# Editing an antibody Fv against a DUF1828 domain-containing protein

The target is a DUF1828 domain-containing protein from Companilactobacillus: MSIYNLEKYGLNSFKVSTNAVDEINDGLIFYISKDWSKITDDGYMFNELELMSKKLSVKKRIELCRIFSHFYFCDFDEKTEEIYKKLSPELNLDDVVMSMIQTCTAISTIINYERIGKSND

The starting Fv, with heavy (HC) and light (LC) chains each numbered sequentially: VH: QVQLLESGGKLVKPGGSLRLSCAASGFTFSDSEMIWIRQAPGKGLEWISYIPPNGAATIYADSLMGRFTISRDNAKNSLYLQMNSLRTEDTAVYYCAREELVELGGGDGAYVYDHWGQGTLVTVSS VL: DIVMTQSPLSLPVTPGEPASISCRSSQSLLDNDGKIYLEWYLQKPGQSPQLLIYLASNRFSGVPDRFSGSGSGTDFTLKISRVEAEDAGVYYCMQDKQFPLTFGGGTKVEIK

Folding the sequences together gives this model.
């Protein structure tokens, strides 16, 4: 049994629906680009950080995304605000999706930690 | 004219290895997604593997348990299937197929598997 | 995985008569783009499969108009309005909505 589904999305894109959840219990979803060059969260986690971590500066949010992306073998594009992983012939999709899940769940944990600290009142 | 020709099928003992090839002509191979499908004698069709045009992020049927590897060489217009740890249940005719865009007008379309090769028989038996 | 179920398993047909083949999916094949990712294939004796119908109802290039596909959601039908001897073979439905790609078990059309 697979922990994600891959389905067509539009004419030249794929949608990756995972069983992993973010800080609000929504399933993590990724997209594979038209040219099969990358898998991306389409800016989702950076936007969640912006909405949920109002005390973090833009520079700190960028640094957070960059650090966790690199730790789990992904990348972060500051211009597009995407967490992504380049696709290559050496990688199969299962490993690629796992790296994306690990990155995004690590970031979700930090968001949840900040929410717990704020909700104690 | 689009042509796909599989080769390399032969008799192999259980536990052996075999590499299949699929030679492509008559289209831009480097732009096409490719799949392998197999058909055991007297049985139905089973999808095995998928490879995008650039060869990245290959996908496999779970039943293969990591024993098979799809690859492509776009300079040679060739698709490959490396099969390891072969079992008797891997006995089948193996087909390659290409994915192609069929236009529906108005900028709309659908990707379909419009051309299949003739198949190559792999027999795994003691 | 999306399970594809075909019926009947075998369909003997008299030349000139209509034929109807059913395919059912365990999940909807309708995607948010409004398309139904269901294909029909014919495998003639000794040949590789050939595409007949895509997106549930579109005839592929060169397919005679006696072939028609219909259905939505999870239930699909392939119809041959007047079966000819050359239509003999095994018909497969396939879903191309999500991986793994899955085929129906096949319907063998025999000309009596």
């Amino acid at each position: 049994m697979s922990i994600y589904n891959l389905e067509k999305y539009g004419l030249n894109s794929f949608k990756v629906s995972t069983n992993a959840v973010d800080e609000i219990n929504d399933g993590l979803i990724f997209y594979i680009s038209k040219d099969w060059s990358k898998i991306t969260d389409d800016g989702y986690m950076f936007n969640e950080l912006e909405l949920m971590s109002k005390k973090l500066s833009v520079k700190k949010r960028i640094e957070l995304c960059r650090i966790f992306s690199h730790f789990y073998f992904c990348d972060f594009d500051e211009k597009t605000e995407e967490i992504y992983k380049k696709l290559s012939p050496e990688l199969n999709l299962d490993d690629v999706v796992m790296s994306m899940i690990q990155t995004c769940t690590a970031i979700s944990t930090i968001i949840n930690y900040e929410r717990i600290g704020k909700s104690n009142d | 004219q689009v042509q796909l020709l599989e080769s390399g099928g032969k008799l192999v003992k259980p536990g052996g290895s075999l590499r299949l090839s699929c030679a492509a002509s008559g289209f831009t191979f480097s732009d096409s997604e490719m799949i392998w499908i197999r058909q055991a004698p007297g049985k139905g069709l089973e999808w095995i593997s998928y490879i995008p045009p650039n060869g990245a992020a290959t996908i496999y049927a779970d039943s293969l348990m990591g024993r098979f590897t799809i690859s492509r060489d776009n300079a040679k217009n060739s698709l490959y299937l490396q099969m390891n740890s072969l079992r008797t249940e891997d006995t089948a005719v193996y087909y390659c197929a290409r994915e192609e865009l069929v236009e529906l007008g108005g900028g709309d379309g659908a990707y379909v598997y419009d051309h299949w090769g003739q198949g190559t028989l792999v027999t795994v038996s003691s | 995985d999306i399970v594809m179920t075909q019926s009947p398993l075998s369909l003997p047909v008299t030349p000139g008569e209509p034929a109807s083949i059913s395919c059912r999916s365990s999940q909807s094949l309708l995607d948010n783009d409004g398309k139904i990712y269901l294909e029909w294939y014919l495998q003639k004796p000794g040949q590789s499969p050939q595409l007949l119908i895509y997106l549930a109802s579109n005839r592929f290039s060169g397919v005679p108009d006696r072939f028609s596909g219909s259905g939505s959601g999870t239930d699909f039908t392939l119809k041959i309005s007047r079966v000819e001897a050359e239509d003999a073979g095994v018909y497969y439905c396939m879903q191309d909505k999500q991986f793994p790609l899955t085929f129906g078990g096949g319907t063998k059309v025999e000309i009596k």

All structures and binding effects here are predictions from modelled interfaces, not measurements.

## Step 1. HC L101Q

With HC L101Q, in CDR-H3, predicted binding is much weaker, and the edit is dropped. The leucine only grazes target L11, yet glutamine leaves no reliably placed complex. A polar amide may suit this hydrophobic neighbor poorly, though so slight a contact hardly explains the loss.

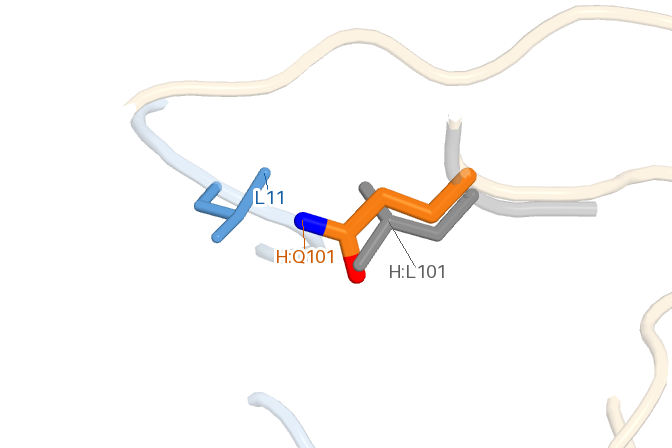
HC L101Q beside target L11, with the old side chain gray, the new one orange and target residues blue. The close-ups each come from a single predicted structure, whose polar contacts are dashed; the text counts only contacts that most of the models share.

## Step 2. LC D31K

LC D31K, in CDR-L1, is computed to be strongly unfavorable and is rejected. The aspartate lies near the like-charged target E7, but reversing its charge leaves the binding mode uncertain. Lysine may simply exchange one repulsion for another, with target K8.

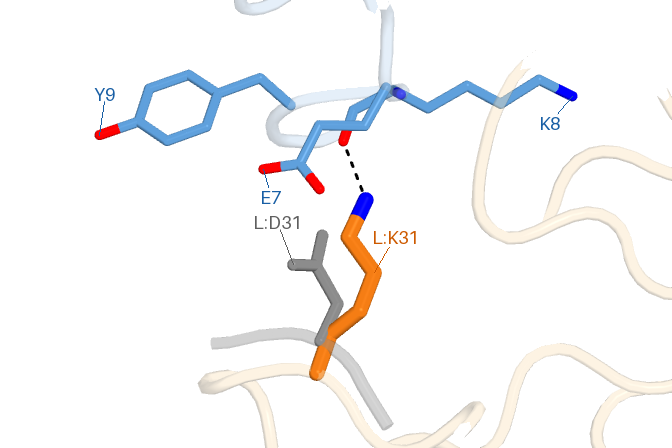
LC D31K with target E7, K8 and Y9.

## Step 3. LC F99V

LC F99V, in CDR-L3, is expected to reduce affinity sharply and is discarded. The phenylalanine rests against target L6 and F14 while its backbone hydrogen-bonds to that of L6. Valine, probably too short to cover this hydrophobic patch, yields no dependable pose.

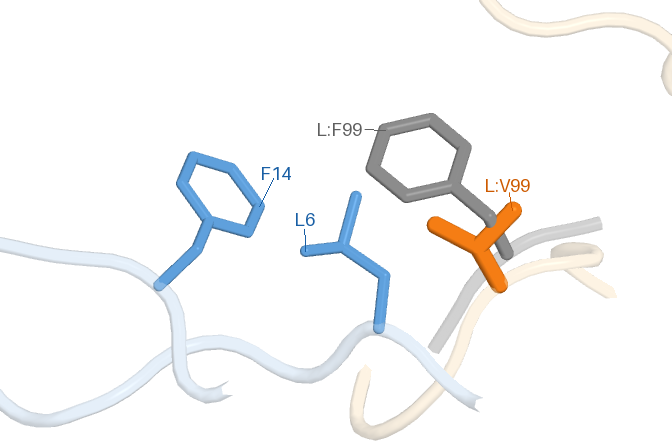
LC F99V with target L6 and F14.

## Step 4. HC E33D

HC E33D, in CDR-H1, makes predicted binding much stronger and enters the working design. Glutamate merely brushes target W36, whereas aspartate forms a salt bridge with target K34. The shorter side chain apparently positions the same charge better, outweighing lost packing between HC I59 and target L93.

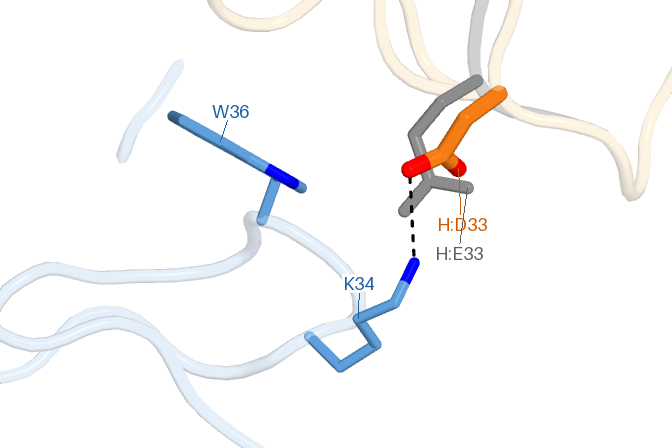
HC E33D with target K34 and W36.

## Step 5. LC D96A

LC D96A, in CDR-L3, is computed to be highly unfavorable, so aspartate stays. Its salt bridge to target K8 gives way to a marginal contact, suggesting that this lysine needs a countercharge that alanine cannot supply.

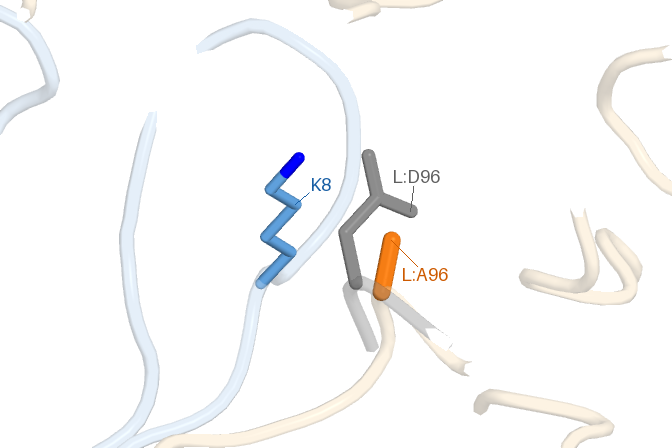
LC D96A with target K8.

## Step 6. HC P52L, HC G55I, LC Y37F and LC D96S

Combining HC P52L and G55I (CDR-H2) with LC Y37F and D96S is expected to reduce affinity greatly, and none is kept. Originally, HC P52 lies against target W36, HC G55 skims target P89, and LC Y37 and D96 engage target K8. The variant cannot be placed reliably. Removing the D96 charge is a plausible cause, given step 5, but is not isolated here.

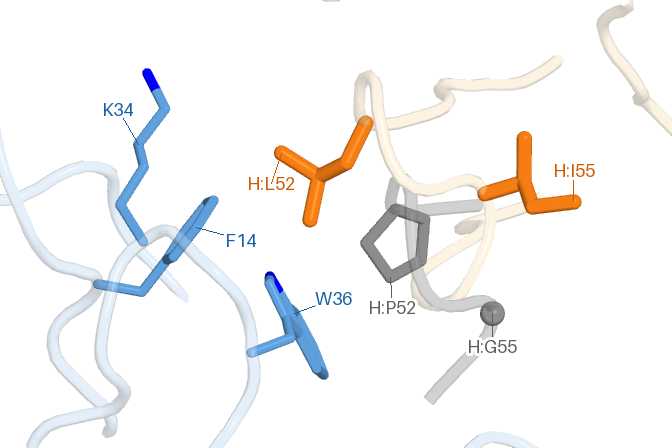
HC P52L and G55I with target F14, K34 and W36.

## Step 7. HC G55A

HC G55A is computed to be favorable and joins the working design. Both residues make only glancing contact with target P89, so the contacts do not explain the gain. Alanine might restrict the flexibility of CDR-H2.

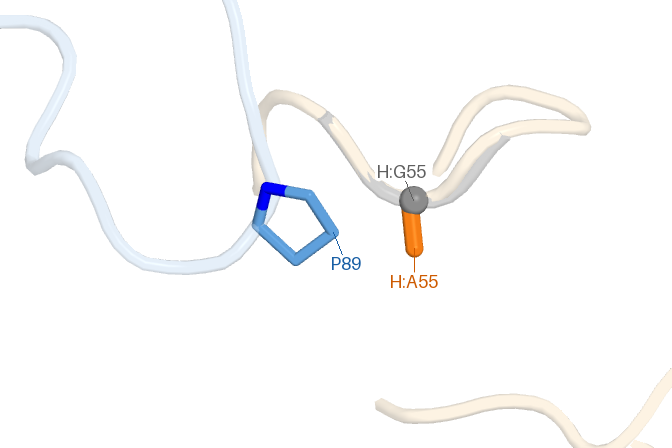
HC G55A with target P89.

## Step 8. HC A55G, HC T58K, LC Y37D and LC L101F

With HC A55G and T58K plus LC Y37D and L101F, predicted binding is stronger. All are carried forward, undoing step 7. HC 55 still grazes target P89, and HC 58 makes no lasting contact. Around target K8, LC 37 withdraws from packing to light contact, LC F101 just reaches it, and LC D96 adds packing and a backbone hydrogen bond. A better-seated K8 may explain the gain, but no single edit can be credited.

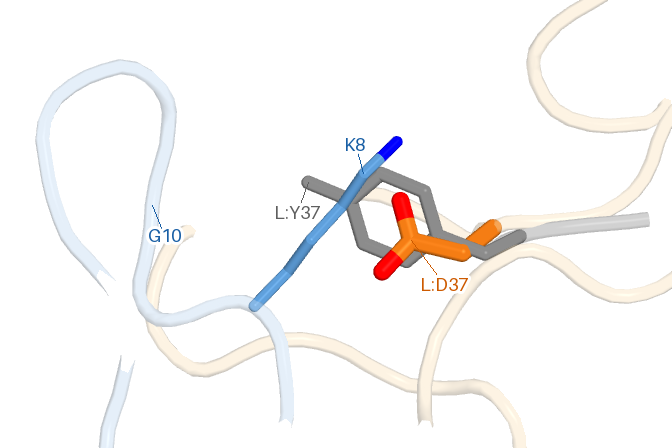
LC Y37D with target K8 and G10.

## Step 9. LC Q98L

LC Q98L, in CDR-L3, is computed to be roughly neutral and is not adopted. Leucine retains glutamine's packing against target E7 and also reaches target N5. Both are polar and presumably offer little reward for a hydrophobic side chain.

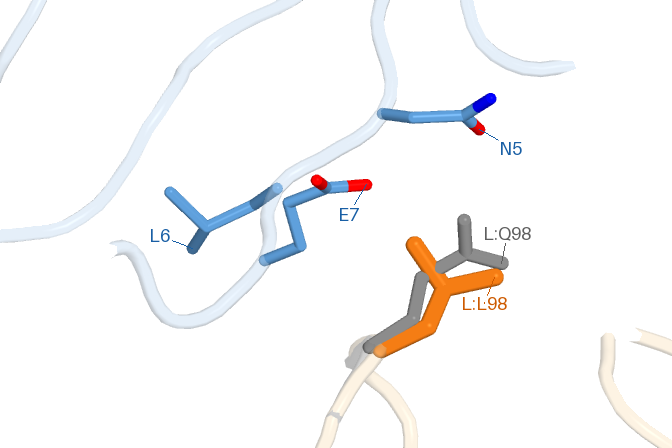
LC Q98L with target N5, L6 and E7.

## Step 10. HC Y50V, HC P52I, HC A56T and LC F101Y

HC Y50V, P52I and A56T, all in CDR-H2, together with LC F101Y, give far weaker predicted binding and are rejected. Valine loses tyrosine's packing and hydrogen bond with target W36, although HC I52 still meets that ring. HC 56 shifts from target L87 and S88 to S88 and P89, while LC 101 stays marginal to target K8. HC N54 also loses its hydrogen bonds to the backbone of target D35 and W36. A loosened hold on this target loop is the likely cost.

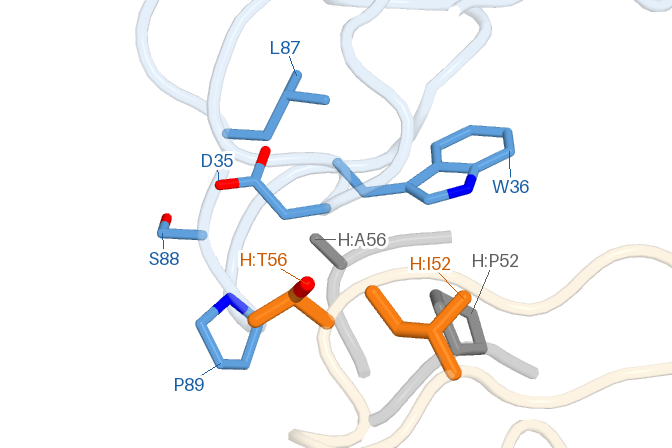
HC A56T and P52I with target D35, W36, L87, S88 and P89.

## Step 11. LC F99K

LC F99K is expected to reduce affinity, and phenylalanine is retained. Lysine preserves the backbone hydrogen bond to target L6 and the packing against target L6 and F14. Its long chain can reach the patch, but a flexible, charged group probably complements it less well than an aromatic ring.

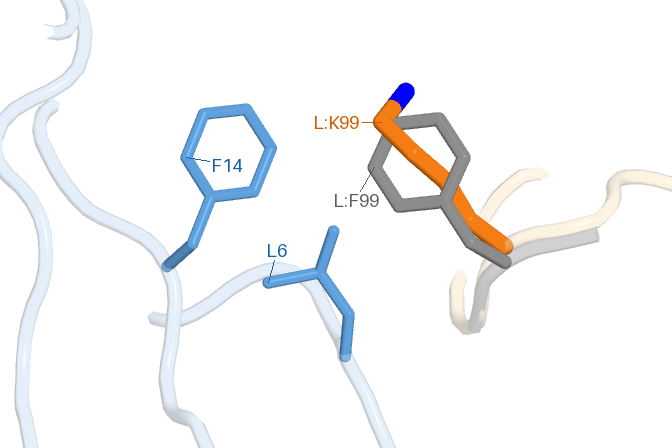
LC F99K with target L6 and F14.

## Step 12. HC D33R, HC G55Y, HC A57V and HC L101Q

The combination of HC D33R, G55Y, A57V and L101Q is computed to be strongly unfavorable and is set aside. Arginine trades the salt bridge to target K34 for a hydrogen bond to its backbone, and HC E99, by now also paired with K34, loses its bridge. HC 101 slips from packing against target L11 to grazing it. New packing of HC Y55, HC V57 and LC F99 against target P89, L93 and W36, respectively, appears unable to compensate.

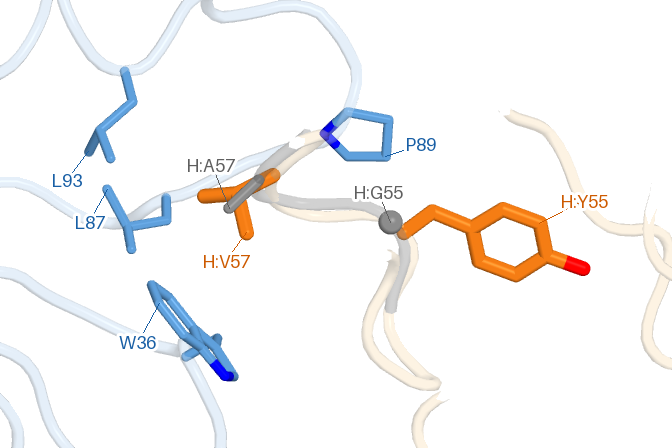
HC A57V and G55Y with target W36, L87, P89 and L93.

## Step 13. HC S32H, HC E100G, LC D31Q and LC N32H

HC S32H and E100G with LC D31Q and N32H leave predicted binding about the same and are not kept. Neither HC position steadily contacts the target. LC Q31 keeps the aspartate's hydrogen bond to the target G10 backbone and adds packing on target K8; LC H32 stays against target Y9 but loses its bond to G10. Contacts of HC L101, LC D33 and LC K97 with target L11, G10 and E7, respectively, also lapse, suggesting some tolerance here.

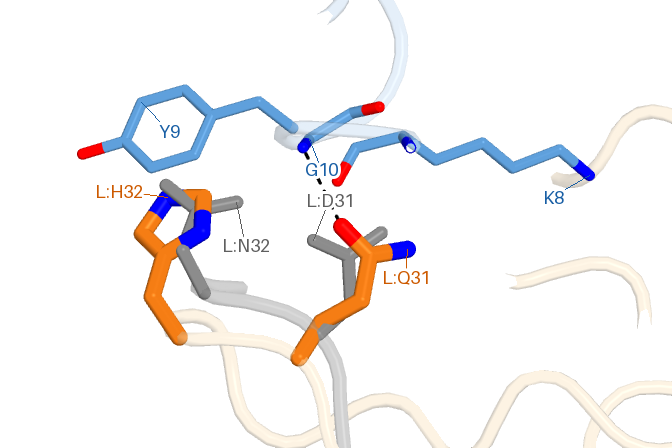
LC D31Q and N32H with target K8, Y9 and G10.

## Step 14. LC D37E

LC D37E, in CDR-L1, is expected to leave affinity essentially unchanged, so aspartate stays. The longer glutamate turns a faint contact with target K8 into packing and a salt bridge, and LC D31 gains packing against target Y9. With LC D96 already paired to K8, another acid may add little.

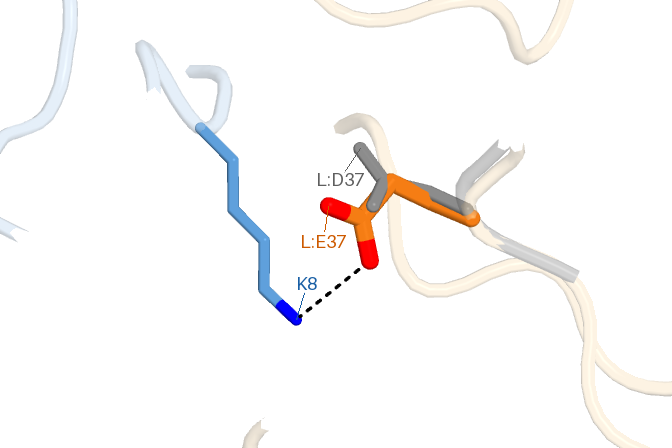
LC D37E with target K8.

## Step 15. HC Y50F, HC N54S, LC N32D and LC D37Y

Predicted binding is weaker with HC Y50F and N54S plus LC N32D and D37Y, and the set is dropped. HC F50 packs against target W36 but lacks the hydrogen-bonding hydroxyl. HC S54 loses asparagine's bonds to the target D35 and W36 backbone, and LC D32 loses the bond to target G10. Together these losses seem to outweigh LC Y37 packing against target K8 and a new hydrogen bond from LC Q98 to target E7.

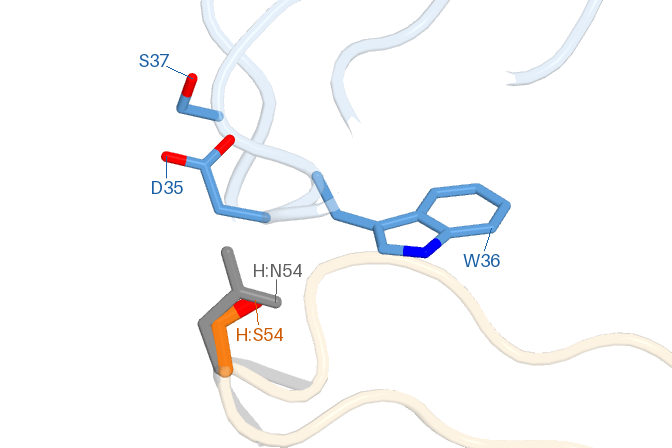
HC N54S with target D35, W36 and S37.

## Step 16. HC D33S, HC Y50F, HC E99M and LC D96P

HC D33S, Y50F and E99M with LC D96P are computed to be unfavorable and are rejected. The salt bridges to target K34 and K8 disappear, as do hydrogen bonds from HC 50 to target W36 and LC D31 to target G10. HC Y111 moves from target L11 and K34 to K8 and F14, and the HC G109 backbone bonds to K8. This rearrangement may partly cushion the loss of charge pairing.

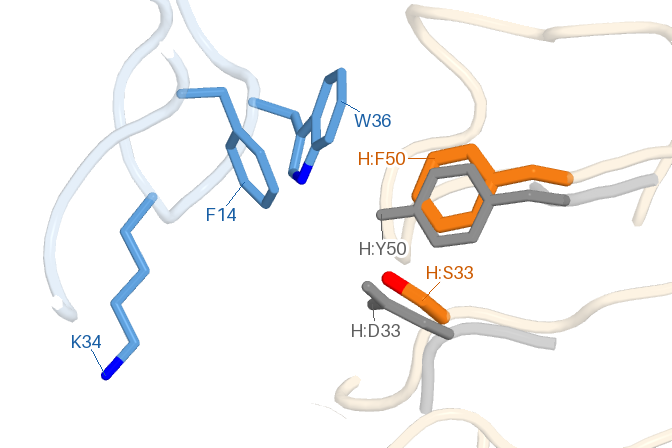
HC Y50F and D33S with target F14, K34 and W36.

## Step 17. HC G107I

HC G107I, in CDR-H3, makes no appreciable difference to predicted binding and is not adopted. Isoleucine, like glycine, scarcely reaches target L11, so its added hydrophobic surface probably goes unused.

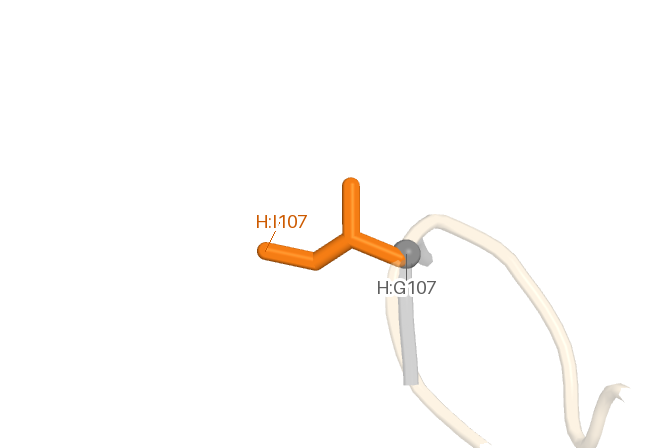
HC G107I, with no target residue near enough to be drawn.

## What the predictions favor

The best design is that of step 8, carrying HC E33D and T58K with LC Y37D and L101F. Its interface is confidently modelled, and its predicted binding is much stronger than the starting Fv's.

Its sequence: VH: QVQLLESGGKLVKPGGSLRLSCAASGFTFSDSDMIWIRQAPGKGLEWISYIPPNGAAKIYADSLMGRFTISRDNAKNSLYLQMNSLRTEDTAVYYCAREELVELGGGDGAYVYDHWGQGTLVTVSS VL: DIVMTQSPLSLPVTPGEPASISCRSSQSLLDNDGKIDLEWYLQKPGQSPQLLIYLASNRFSGVPDRFSGSGSGTDFTLKISRVEAEDAGVYYCMQDKQFPFTFGGGTKVEIK

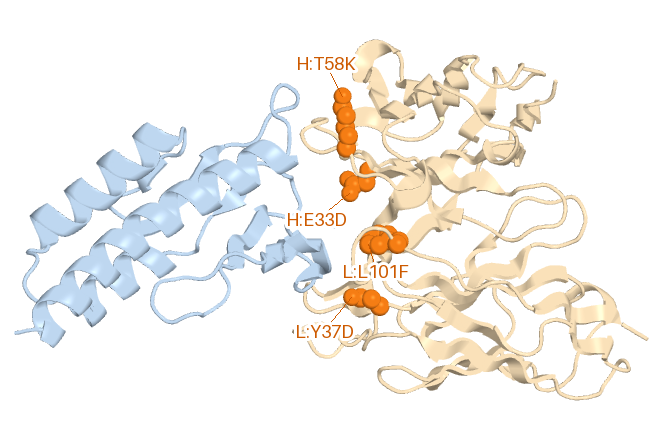
The final complex, with the target pale blue, the binder pale orange and side chains that differ from the start as orange spheres.

The predictions favor well-placed acids opposite the target's lysines: aspartate at LC 96 for K8, and aspartate at HC 33, accompanied by HC E99, for K34. They also favor an aromatic ring at LC 99 over target L6 and F14, and leucine at HC 101 beside target L11. Around target W36, the combined edits suggest keeping HC Y50 for packing and hydrogen bonding, HC P52 for packing, and HC N54 for bonding to the backbone.

The changes to avoid are removing those acids, placing lysine at LC 31, and making LC 99 small or charged. Extra hydrophobic surface at LC 98 or HC 107, or a further salt bridge from LC 37, brings no predicted benefit.